Editing a nanobody against a Chryseobacterium protein

The target is the secretion system C-terminal sorting domain-containing protein from Chryseobacterium.

Target sequence: MKNLTTIFILLFLSLFSTSFTDHQNQWENEITECGLRMKFVKLRKTQEFEVPCKSQTKKFVIDYQLNNETVKLNFYNKSKKLIQSAELSGISKKEVSLDYSGSFVVQISSKGGTGSVVIRTN

Starting nanobody, numbered sequentially rather than by an antibody scheme: EVQLVESGGGLVQAGGSLRLSCAASGRTSSINTMGWFRQAPGKERTFVARIELSDGSTYYADSVKGRFTISRDNAKNTVYLQMNSLKPEDTAIYYCAAVAPRGKWDFDIYWGQGTQVTVSS

A model of the two together, with the target as the first chain:
């Protein structure tokens, strides 16, 4: 009897942890050399990603497939100075030139954007 | 390759209606989204509407909500844009677009040649 009660409590906590995992599954990302790939549902929290980039390239492509909510990207250098911004909605591919080469930080924010954003070189 | 052919553009008076059609042909089996964009003279191409082919979900730019309706035929691969209560600011070249995923993080986007819509006051 006491063993069943203990097992039940542990199973209940496991189910509760699964529910938190389902909330955490609203976001996926992959950081690559000079690139960042993101998928999200109802993005409301600002997120930041450090993107390593040893290339001298300053030209990037943003592939995005979003609902009609705007998603804002801010690009910062390693000293946290803003170097470029982009506002994205709908589905398209957009070229962005950074007045900067090297590793950078991408800040992403929205009021409920859903979909994918991919930052890459050509 | 995917080819998109738009039709239904033309000249219409303000308050009038037009219905645009877009037929997709070629390798269409991987297309999961179709939609409409528009480009006014001297402006960048902007989103108008899209439809997800898997579940029929629709999305609209705020400037056209309540006036425009995107739909698809039952056989899919053809989408329509019903444009009601047209305004002079709706004047643009309207482009059909189709999106085909390539793996988890990438996609191809295909464009039609565009069809002119002119709304006179």
């Amino acid at each position: 009897m006491k063993n069943l009660t203990t097992i039940f409590i542990l199973l209940f906590l496991s189910l509760f942890s699964t529910s938190f995992t389902d909330h955490q599954n609203q976001w996926e990302n992959e950081i690559t050399e000079c690139g960042l790939r993101m998928k999200f549902v109802k993005l409301r929290k600002t997120q930041e990603f450090e993107v390593p980039c040893k290339s001298q390239t300053k030209k990037f492509v943003i592939d995005y497939q979003l609902n009609n909510e705007t998603v804002k990207l801010n690009f910062y250098n390693k000293s946290k100075k803003l170097i470029q911004s982009a506002e994205l909605s709908g589905i398209s591919k957009k070229e962005v030139s950074l007045d900067y080469s090297g590793s950078f930080v991408v800040q992403i924010s929205s009021k409920g954007g859903t979909g994918s954003v991919v930052i890459r070189t050509n | 390759e995917v080819q998109l052919v738009e039709s239904g553009g033309g000249l219409v008076q303000a308050g009038g209606s037009l219905r645009l059609s877009c037929a997709a042909s070629g390798r269409t089996s991987s297309i999961n989204t179709m939609g409409w964009f528009r480009q006014a003279p001297g402006k960048e191409r902007t989103f108008v509407a899209r439809i997800e082919l898997s579940d029929g979900s629709t999305y609209y730019a705020d400037s056209v909500k309540g006036r425009f309706t995107i739909s698809r035929d039952n056989a899919k691969n053809t989408v329509y844009l019903q444009m009601n209560s047209l305004k002079p600011e709706d004047t643009a070249i309207y482009y059909c677009a189709a999106v085909a995923p390539r793996g988890k993080w990438d996609f191809d986007i295909y464009w039609g040649q565009g069809t002119q819509v002119t709304v006179s006051s």

All structures and binding changes here are computed predictions, not measurements.

Design 1 makes the edits Y59I in CDR2 and I109V in CDR3. The binder's Y59 rests against target N67, and its I109 against target I91 and K93. Where does this variant stand in predicted binding relative to the incumbent (the best design so far, here the starting nanobody)?

Result: Behind the incumbent. It has no reliably modelled complex, and the effects of the two smaller side chains cannot be separated. Neither edit is kept.

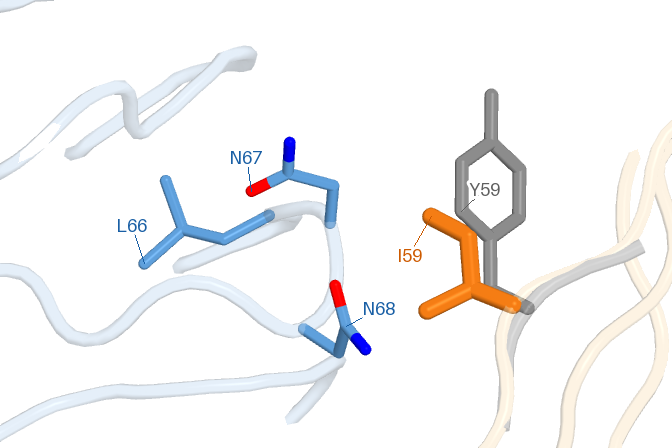
Y59I overlaid on the earlier pose, with the old side chain gray, the new one orange and target L66, N67 and N68 blue. Throughout, dashed lines are the polar contacts of just the one model drawn; the text counts only contacts that most of the models share.

Design 2 tries R50L in CDR2. The arginine hydrogen-bonds to the backbone of target L66 and touches N67 and I91. Should we expect the binder to improve?

Result: No, expect a decline. The variant's placement is uncertain. Leucine's side chain cannot hydrogen-bond, and may be too oily to sit beside the target's polar backbone and N67.

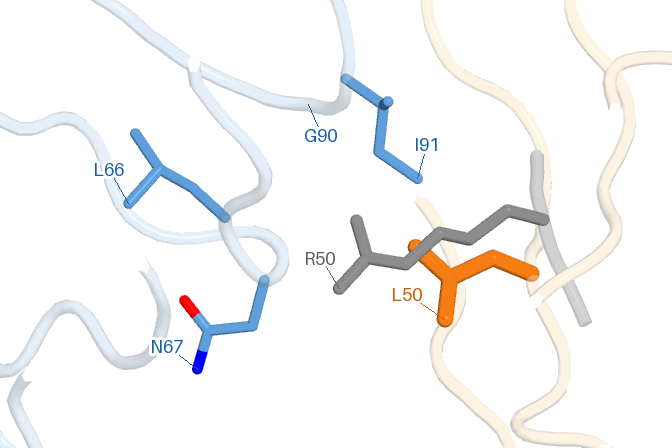
R50L beside target L66, N67, G90 and I91.

Design 3 makes F107Y in CDR3. The phenylalanine lies against target D63, Y64 and K93, and its backbone hydrogen-bonds to K93. Does predicted binding get worse or better?

Result: Worse, most likely, so F107 stays. No dependable pose emerges, but tyrosine adds only a hydroxyl, which suggests that the site lacks either room or a hydrogen-bond partner at the ring's tip.

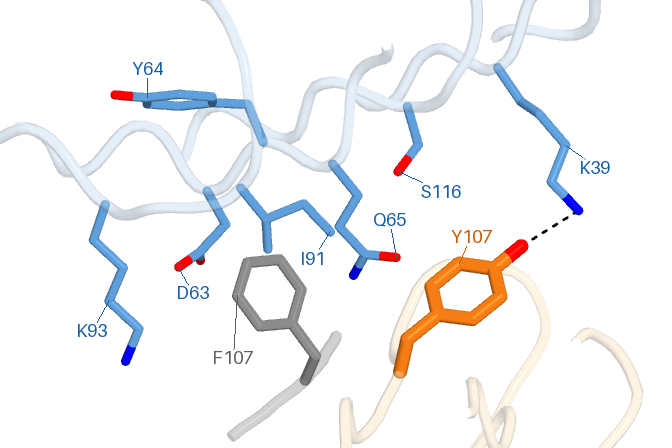
F107Y among target D63, Y64, Q65, I91 and K93.

Design 4 pairs Y59F with K104Y. The binder's Y59 touches target N67, while K104, in CDR3, forms a salt bridge with target E28 and a backbone hydrogen bond to target K39. Is this a worse binder than the incumbent?

Result: No, it is predicted to bind far better, and becomes the incumbent. F59 touches target N68 as well as N67. Y104 keeps the backbone bond, hydrogen-bonds to E28 and lies against both E28 and K39. Elsewhere, binder W105 gains target V118, binder T33 loses target I91, and binder R102 nears the similarly charged target K93. The tyrosine may help by adding packing while preserving a polar link, but neither edit can be credited alone.

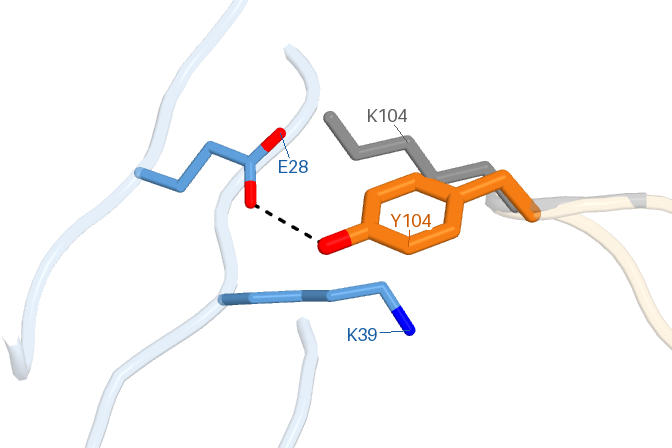
K104Y beside target E28 and K39.

Design 5 combines R50N with R102P in CDR3. The binder's R50 bonds to the backbone of target L66 and touches I91, while its R102 sits near the positive target K93. Where does this variant stand against the incumbent?

Result: Far behind in predicted binding, with no trustworthy pose. Proline removes a possible repulsion but restricts the backbone, perhaps distorting CDR3. This pair alone cannot show which edit is responsible.

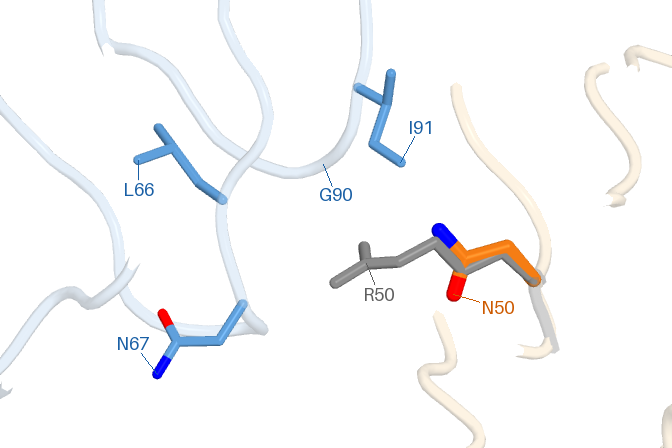
R50N overlaid on the earlier pose, near target L66, N67, G90 and I91.

Design 6 makes R50N alone, replacing the same arginine that contacts target L66 and I91. Should we expect an improvement?

Result: Yes, improvement is expected, and R50N is carried forward. N50 only grazes target L66, G90 and I91, but binder T33, F37 and F47 gain contacts with target I91, S92 and S89, respectively. Binder W105 loses its hydrogen bond to target E30. A short, polar residue may let its neighbours settle closer while suiting these surroundings better than leucine. The outcome also implicates R102P in design 5.

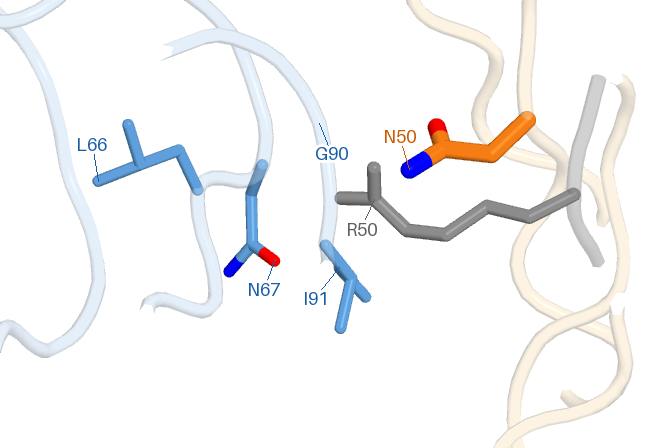
R50N beside target L66, N67, G90 and I91.

Design 7 makes I109V alone. In the incumbent, this CDR3 isoleucine rests on target S92. Does predicted binding get worse or better?

Result: Much worse, most likely. The complex cannot be modelled with confidence. Valine is just one carbon smaller, so isoleucine's extra reach may matter for touching the target strand or supporting CDR3.

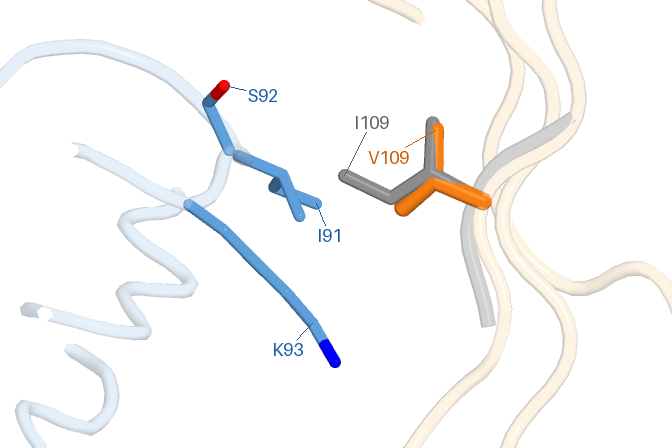
I109V overlaid on the earlier pose, near target I91, S92 and K93.

Design 8 joins F107L and I109L. The binder's F107 now nestles among target D63, Y64, Q65, I91, S92 and K93, keeping its backbone bond, while its I109 touches target S92. Is this a worse binder than the incumbent?

Result: Yes, it is predicted to bind far worse, and its placement is unresolved. Leucine may be a poor substitute for a flat ring spanning two strands, or for isoleucine's branching, or for both.

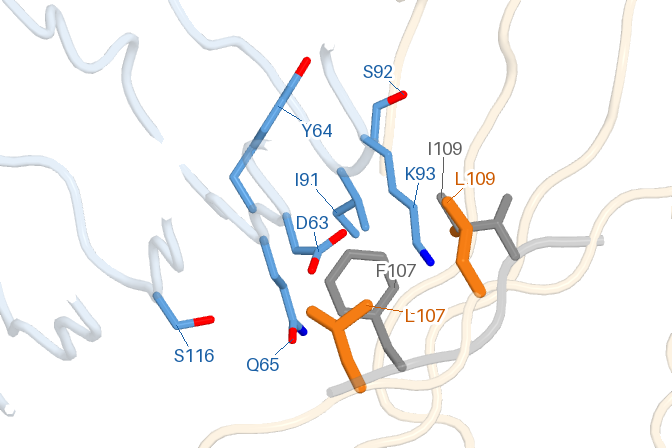
F107L and I109L among target D63, Y64, Q65, I91, S92 and K93.

Design 9 tries Y104P in CDR3. The tyrosine lies against target E28 and K39, hydrogen-bonding to the first and, through its backbone, to the second. Where does the variant stand relative to the incumbent?

Result: Far behind, by prediction, with no reliable pose. Proline lacks both the aromatic ring and a backbone NH, so it probably sacrifices the packing and may disrupt the backbone bond that lysine and tyrosine both make.

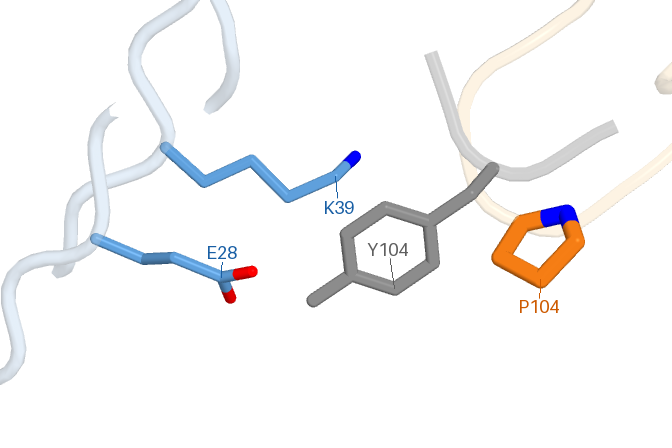
Y104P overlaid on the earlier pose, near target E28 and K39.

Design 10 makes T33F in CDR1, where the threonine touches target I91. If we introduce it, should we expect the binder to improve?

Result: Yes, expect an improvement, and F33 joins the incumbent. Its partner is still I91. A nonpolar ring plausibly covers that hydrophobic side chain better than a small, polar threonine does.

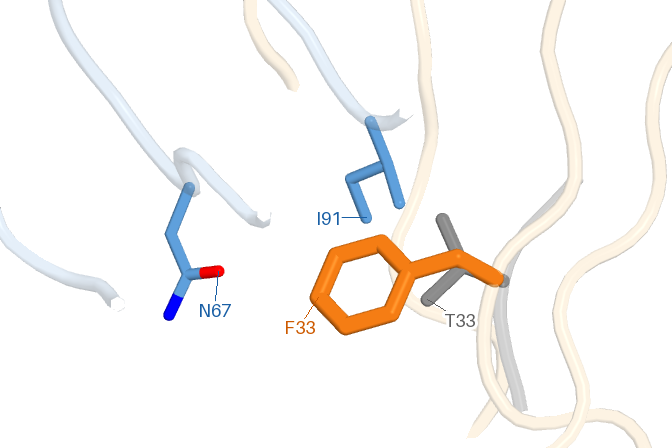
T33F beside target N67 and I91.

Design 11 makes F59W in CDR2. The phenylalanine now lies across target L66 through E69, along with S89 and G90. Does predicted binding get worse or better?

Result: Better, most likely, and the edit is kept. W59 retains those contacts and also reaches target T70. Its broader ring system appears to suit this patch, formed mostly by two loops.

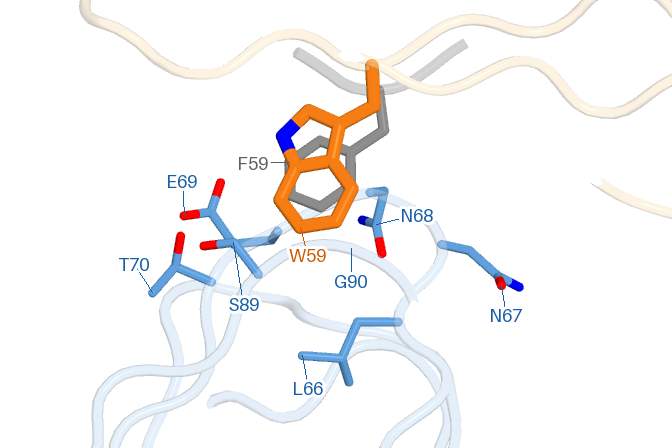
F59W against target L66 through T70, S89 and G90.

Design 12 combines the reversion F33T with F107W. The binder's F33 touches target I91, while its F107 spans target D63 through Q65 and I91 through K93. Is the binder worse after these edits than the incumbent is?

Result: Yes, it is predicted to bind far worse, and no credible pose emerges. The reversion undoes an earlier gain, and tryptophan may be too bulky at position 107, but their shares of the loss are unknown.

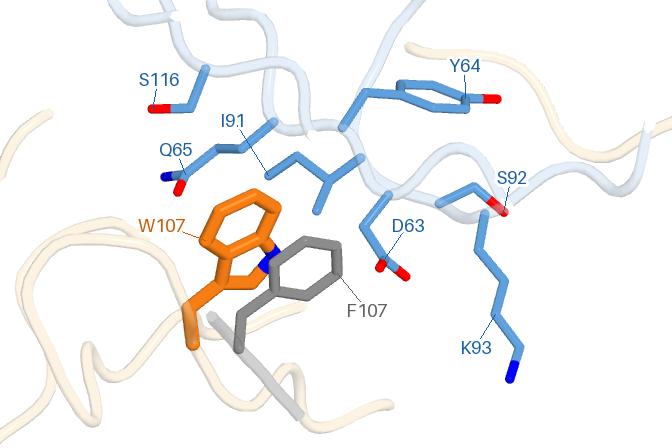
F107W among target D63, Y64, Q65, I91, S92 and K93.

Design 13 tries V99L in CDR3, where the valine sits against target I91. Where does this variant stand relative to the incumbent?

Result: Far behind in predicted binding. Its contacts cannot be assigned reliably, but the longer leucine may crowd the space around I91, which binder F33 also touches.

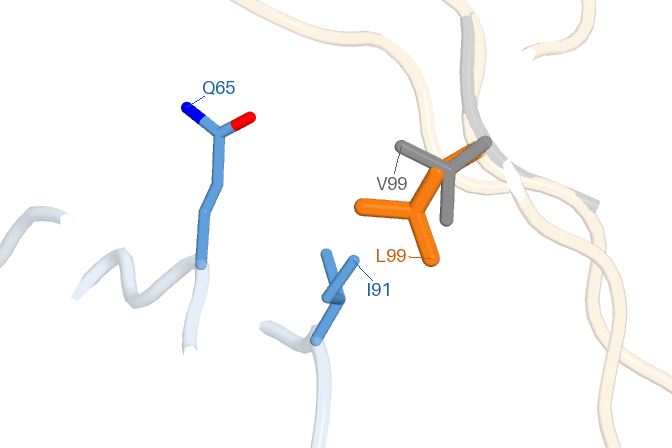
V99L overlaid on the earlier pose, near target Q65 and I91.

Design 14 makes F33W, changing the CDR1 ring that rests on target I91. Should we expect the binder to improve?

Result: No, expect a large decline. W33 still touches I91, and binder W105 regains its hydrogen bond to target E30. However, framework residues F37 and F47 lose target S92 and S89, respectively, and the salt bridge from binder E44 to target K94 breaks. The larger ring may prop the framework away from the target.

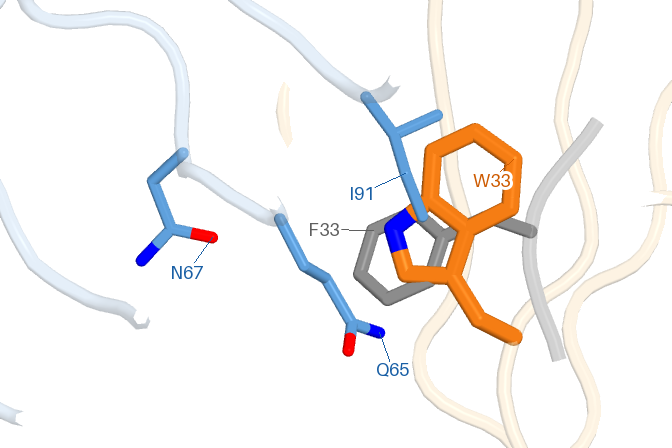
F33W beside target Q65, N67 and I91.

Design 15 makes V99A, replacing the CDR3 valine that touches target I91. Does predicted binding get worse or better?

Result: Worse, most likely, so V99 stays. A99 touches target Q65 instead of I91. Binder F33 gains target Q65 and N67, and binder F37 gains target G90, but binder E44 and W105 lose target K94 and V118, respectively. Alanine may leave a gap that shifts the interface. Together with V99L, this suggests a space sized for valine.

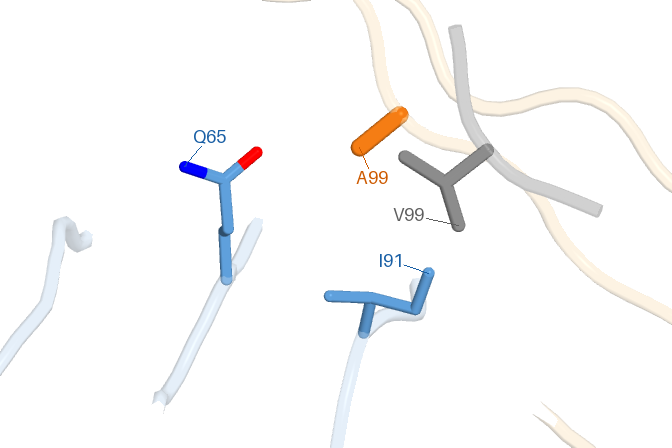
V99A beside target Q65 and I91.

The best design overall is design 11, which differs from the start by T33F, R50N, Y59W and K104Y. It is predicted to bind far better than the starting nanobody, with a confidently modelled interface.

Final sequence: EVQLVESGGGLVQAGGSLRLSCAASGRTSSINFMGWFRQAPGKERTFVANIELSDGSTWYADSVKGRFTISRDNAKNTVYLQMNSLKPEDTAIYYCAAVAPRGYWDFDIYWGQGTQVTVSS

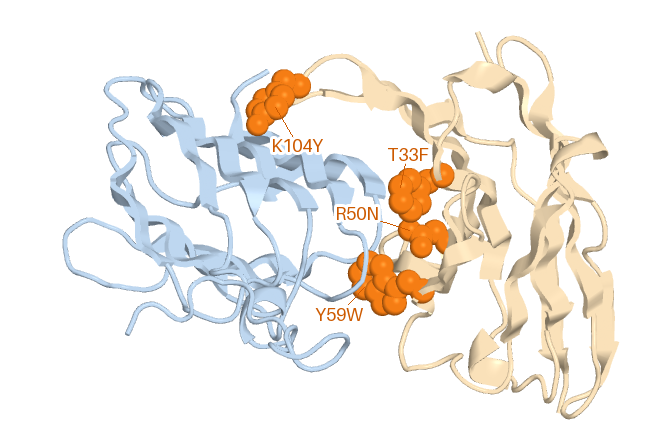
The final complex, with the target pale blue, the binder pale orange and the side chains that differ from the start as orange spheres.

The predictions favor aromatic side chains on the binder, each sized to its site: phenylalanine at 33 on target I91, tryptophan at 59 across the target loops around N67 and G90, and phenylalanine at 107 across the target strands bearing Y64 and K93. Tyrosine at 104 appears to suit target E28 and K39, although its gain comes paired with Y59F. Alongside these, they favor a short, polar asparagine at 50, valine at 99 and isoleucine at 109. The binder's W105, D106 and framework residues F37, E44 and F47 also contribute contacts, but no edit tests them.

The predictions argue against proline at 104 and probably 102, leucine at 50, tryptophan at 33, resizing V99, shortening I109 and adding a hydroxyl to F107. Leucine and tryptophan at 107 also look unpromising, though each is tried only beside another edit. Extra bulk seems welcome over the target's loops near N67, while the fit around its I91 leaves little latitude.